Designing a nanobody against an insect glucan-binding domain

Target, the CBM39 domain of Plodia interpunctella beta-1,3-glucan-binding protein: YVVPSAKLEAIYPKGLRVSIPDDGFSLFAFHGKLNEEMDGLEAGHWARDITKPKEGRWTFRDRNVKLKLGDKIYFWTYVIKDGLGYRQDNGEWTVTEFVN

Starting nanobody: QLQLVESGGGLVQAGGSMRLSCAASGSSEHAKDGWHRQAPGKQRELVAAIFLTATSYDDSVKGRFTISRDNTKNTVYLQMNSLKVEDTAVYYCARIDLLRPVKVYWGQGTQVTVSS

The predicted pose of the binder on its target:
């Protein structure tokens, strides 16, 4: 099984939204760092578990972080599907635009 | 295989304190542990999580609850201070073993009741 790629969005005037499409998961977890590479399976500055999808997507949201163009987010995620876990490592994303 | 057993729940007056324990039957080098709660008529919500030295908390419990782990006893604790009636719920401990394949374990839950 291949975990869907995470979608990351920088929110204007502040916020981070990370989501994946639902594919029969029971858990979506996001672990990330701002402007600092992850050292293996560390917890990161963001360590959040999402236990319910909303409108067909599993979404993590930090409403307080203020991102700027050129900021990088390094992350890893996992999902639980049918009692099994699937991990996606070495995520990297750069802020190139903002959404409302 | 891995078993999680919660203990420490019960009845407590508002403003009081209580400590929950979750004993695991195995070691947890790559485990993320957490406490969830489910109040009557509500959905299960994450309360606190610990991975390595990093902790996270739901906003409703920040400053009042503390998650900790004793690796020599394979036990995770939730210290609950300044308890409120709205903290009344069944509290579940969970362990996510992050080795591939990732495995998820749940405890059976312990009731916490906060009286006014």

The target site spans strands bearing aromatic H31, W76 and Y78, polar D49 and T51, and the stretch from L84 to R87, along with loop residues such as L41, A43 and K52. Numbering runs sequentially along each chain, not by an antibody scheme. All structures and outcomes here are computed predictions, untested by experiment.

Each round alters the working design, the best so far. Initially that is the starting nanobody, which has no reliable placement on the target.

Round 1. Q: Is the variant with F to Y at position 51 (CDR2) and L to E at position 98 (CDR3) predicted to bind more strongly? A: No, it appears comparable. Neither version settles into a dependable pose, so there are no contacts to interpret, and both substitutions are dropped.

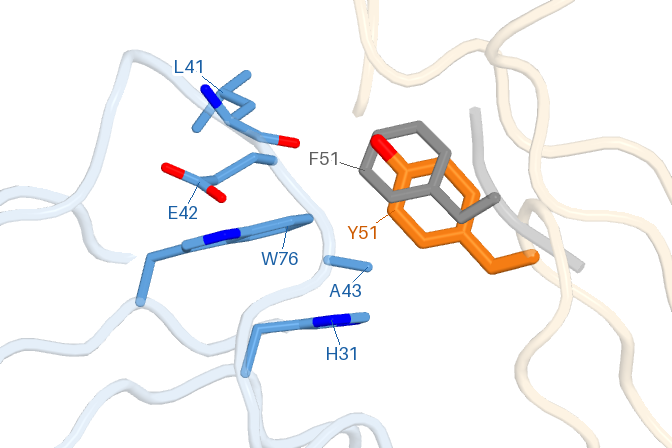
F to Y at position 51 near target H31, L41 and W76, with the old side chain gray, the new one orange and target residues blue. Dashes in these pictures mark polar contacts in a single prediction; the text counts only contacts that most of the models share.

Round 2. Q: Do K to T at position 32 (CDR1) and V to F at position 102 (CDR3) make a stronger predicted binder? A: Yes, stronger, and both are kept. A credible pose emerges, with binder T32 touching and hydrogen bonding to target Y78. Binder F102 rests against target Y86 and pairs its backbone with target G85. Either substitution could be responsible.

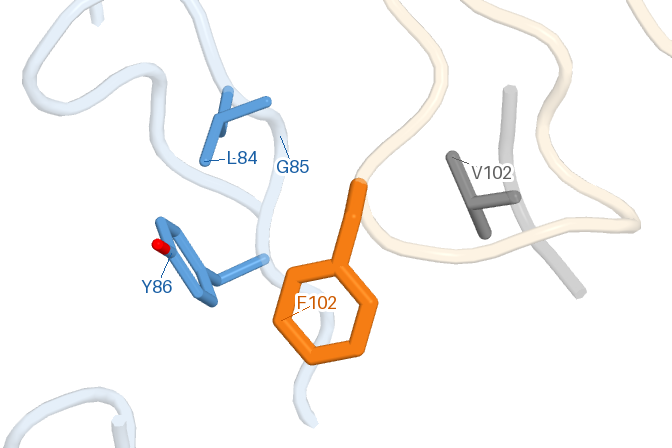
V to F at position 102, with target L84, G85 and Y86.

Round 3. Q: Do T to H at position 32 and S to N at position 56 (CDR2) raise, lower or preserve predicted binding? A: They lower it and are discarded. In the working design, T32 hydrogen bonds to target Y78, and S56 to the backbone of target D49. The variant's placement is uncertain, leaving the cause open.

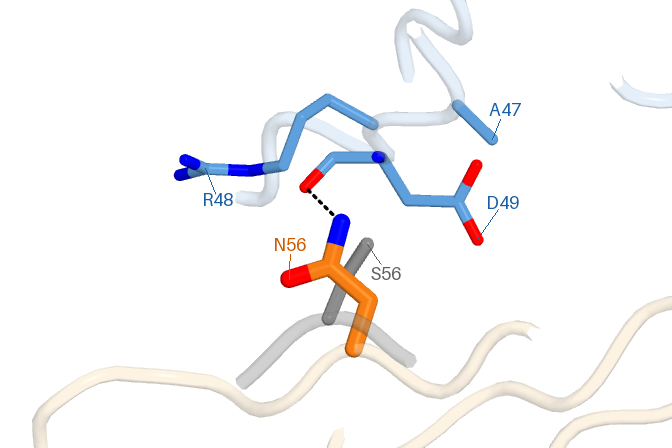
S to N at position 56, with target A47, R48 and D49.

Round 4. Q: Gain, loss or no change from S to W at position 56 and D to L at position 58, both in CDR2? A: A large predicted loss, so neither stays. Binder D58 normally hydrogen bonds to target T51 and forms a salt bridge with target K52. Leucine can do neither, and tryptophan may crowd target D49, though no reliable pose remains to confirm this.

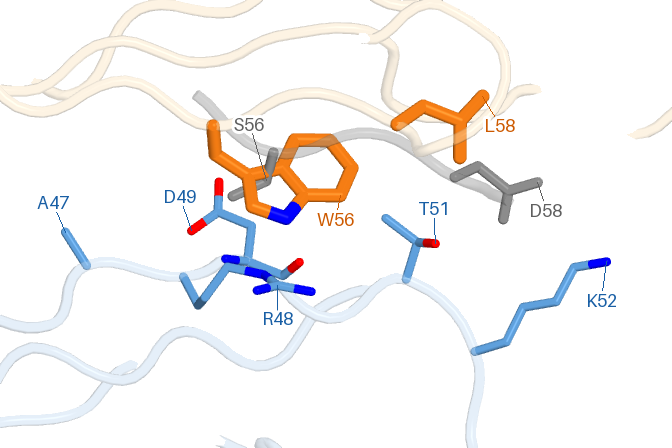
S to W at position 56 and D to L at position 58, with target D49, T51 and K52.

Round 5. Q: Is the variant with F to E at position 51 and Y to L at position 57 (CDR2) predicted to bind more strongly? A: No, it appears to bind far more weakly and is dropped. Binder F51 nestles against target H31, A43 and W76, whereas binder Y57 only grazes target T51. A charge probably suits that largely nonpolar patch poorly, but the variant cannot be placed reliably and the two effects are inseparable.

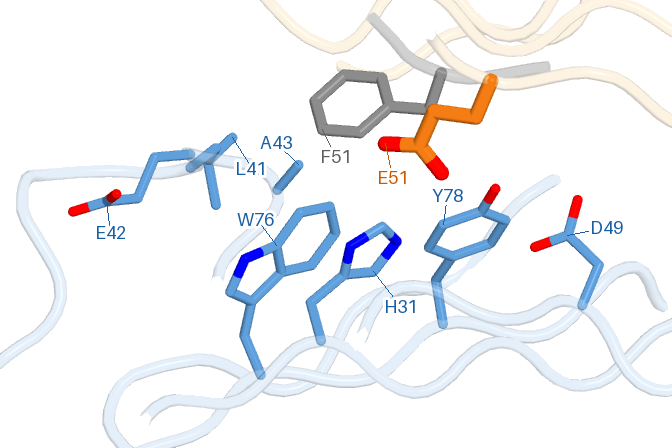
F to E at position 51, with target H31, A43 and W76.

Round 6. Q: Do F to Y at position 51 and S to N at position 56 make a stronger binder? A: No, a weaker one is predicted, and the working design stands. Its contacts with target H31, A43, W76 and D49 give way to an uncertain pose, which cannot explain why these modest changes hurt.

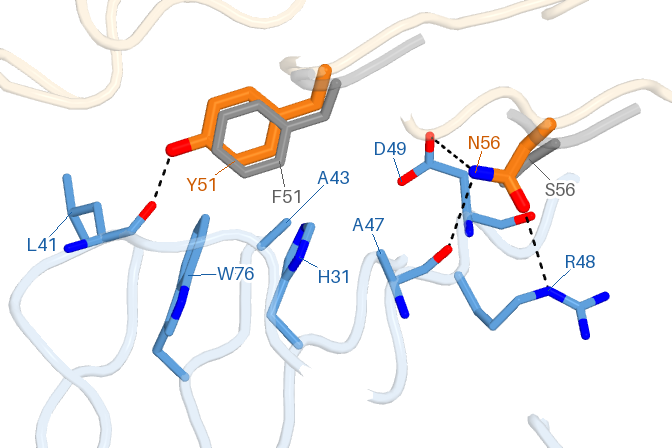
F to Y at position 51 and S to N at position 56, with target H31, D49 and W76.

Round 7. Q: Do L to G at position 52 (CDR2), S to N at position 56 and R to G at position 100 (CDR3) raise, lower or preserve predicted binding? A: They lower it sharply, and none is kept. Beforehand, binder L52 leans on target A43, S56 bonds to target D49, and R100 brushes target R87. Afterwards there is no trustworthy pose. Two glycines may both remove packing and loosen the loops.

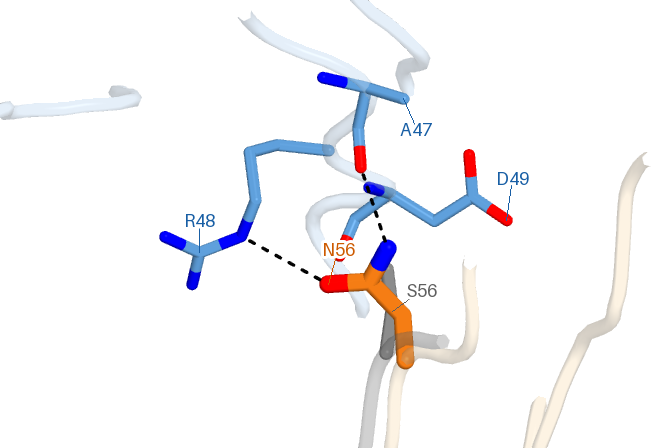
S to N at position 56, beside target A47, R48 and D49.

Round 8. Q: Gain, loss or no change from H to Y at position 30 (CDR1), S to N at position 56 and F to I at position 102? A: A predicted loss, so all are dropped. Binder Y30 reaches target L41, where histidine had no steady contact. Binder I102 lies along target G85, Y86 and R87, and binder R100 gains a salt bridge to target D89 while nearing the like-charged R87. Hydrogen bonds from binder positions 56, 58 and 102 disappear, which may outweigh the additions.

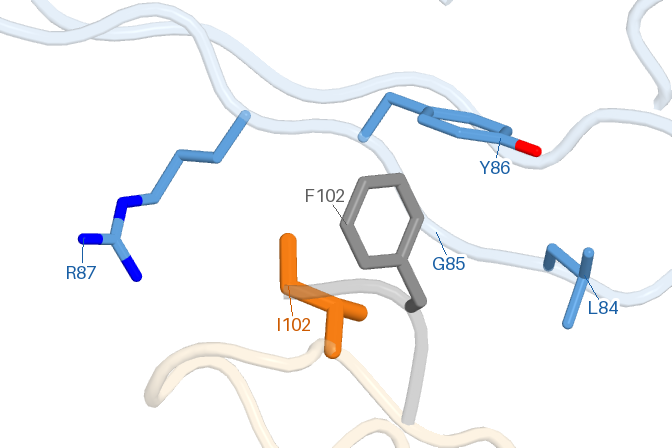
F to I at position 102, with target G85, Y86 and R87.

Round 9. Q: Is the variant with H to Y at position 30, F to Y at position 51 and F to I at position 102 predicted to bind more strongly? A: Yes, it appears to, and all three carry forward. Binder Y30 and I102 pack as in round 8, again without the bond to target G85. Binder Y51 retains the ring's contacts and adds a hydrogen bond to the backbone of target L41. That bond, keeping binder S56, or both could explain the contrast with round 8.

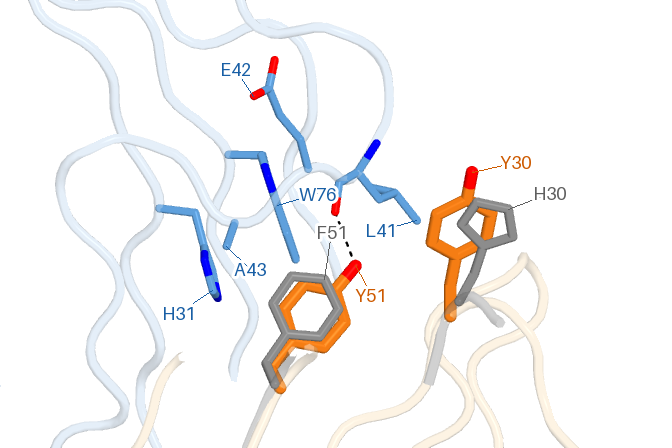
F to Y at position 51 and H to Y at position 30, with target H31, L41, A43 and W76.

Round 10. Q: Does T to H at position 32 alone make a stronger predicted binder? A: Yes, stronger, and it joins the working design. The residue trades a hydrogen bond with target Y78 for packing and a hydrogen bond with target D49, whose carboxylate suits a histidine donor. Binder P101 now bonds to Y78 through its backbone, and binder I102 pairs with target G85, so some benefit may come through CDR3.

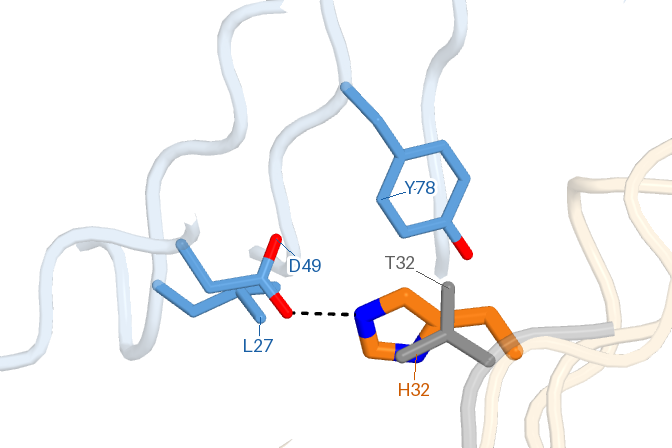
T to H at position 32, with target L27, D49 and Y78.

Round 11. Q: Do H to Y at position 32, Y to H at position 57 and I to F at position 96 (CDR3) raise, lower or preserve predicted binding? A: They lower it greatly and are rejected. Binder Y32 still bonds to target D49 and adds target H31, while position 57 remains peripheral. Binder positions 96 and 104 both lose target I80, Y51 loses target H31, and L98 shifts from target Y78 to L41. The larger rings plausibly disrupt a close fit.

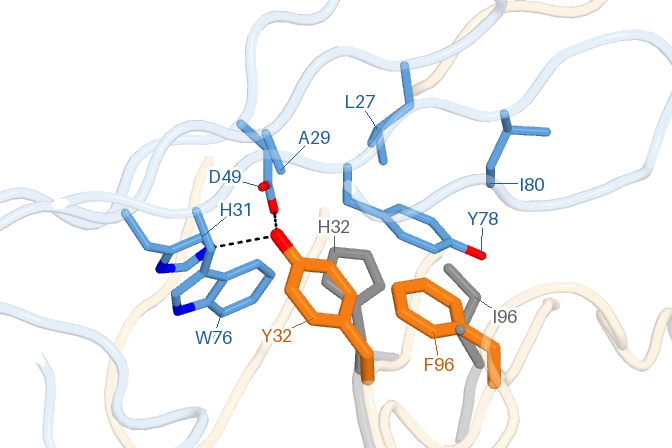
H to Y at position 32 and I to F at position 96, with target H31, D49, Y78 and I80.

Round 12. Q: Gain, loss or no change from D to Q at position 58? A: A large predicted loss, so aspartate stays. Neutral glutamine forfeits the salt bridge to target K52 and the hydrogen bond to target T51. CDR3 also loses its backbone bonds to target Y78 and G85, suggesting that binder D58 steadies the wider interface.

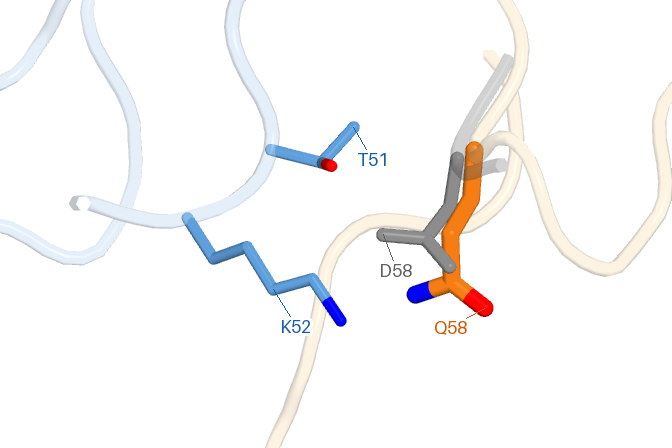
D to Q at position 58, with target T51 and K52.

Round 13. Q: Is the variant with only S to N at position 56 predicted to bind more strongly? A: No, it appears comparable, and serine remains. Asparagine adds hydrogen bonds to target A47 and D49, but packing elsewhere on target L27, D49 and T51 is lost, perhaps cancelling the benefit. The earlier losses involving this substitution may therefore depend on its companions or the surrounding sequence.

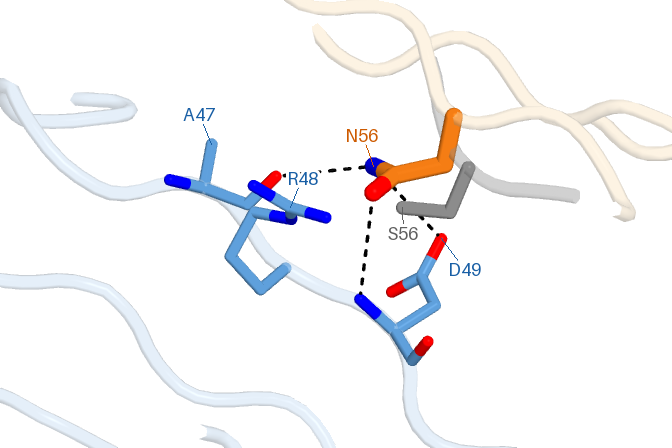
S to N at position 56, near target A47, R48 and D49.

Round 14. Q: Does L to E at position 99 (CDR3) make a stronger binder? A: No, it is predicted to bind about as well and is not adopted. Either side chain only skims target L41 and R87, which probably explains the tolerance despite some shifted contacts elsewhere.

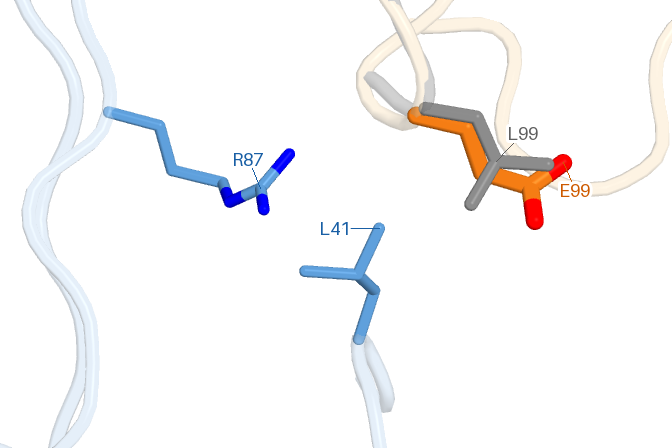
L to E at position 99, with target L41 and R87.

The best design comes from round 10 and differs from the start by Y30, H32, Y51 and I102. It is predicted to bind far better, although its modelled interface is only moderately certain.

Final nanobody: QLQLVESGGGLVQAGGSMRLSCAASGSSEYAHDGWHRQAPGKQRELVAAIYLTATSYDDSVKGRFTISRDNTKNTVYLQMNSLKVEDTAVYYCARIDLLRPIKVYWGQGTQVTVSS

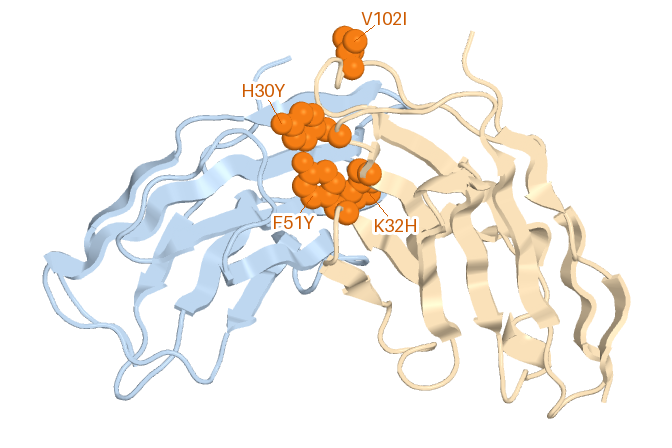
The final complex, with the target pale blue, the binder pale orange and side chains that differ from the start as orange spheres.

The predictions favor aspartate at binder position 58, facing target T51 and K52, and histidine at 32, facing target D49. Single substitutions support both. Evidence from combined changes favors tyrosine at 51 against target H31, A43 and W76, tyrosine at 30 against target L41, and isoleucine at 102 beside target G85. Isoleucine at 96 fits against target Y78 and I80, serine suffices at 56, and 99 accepts leucine or glutamate. The clearest thing to avoid is removing the charge at 58. With less certainty, the predictions also disfavor an acid at 51, bulkier rings at 32, 56 and 96, and glycines at 52 and 100.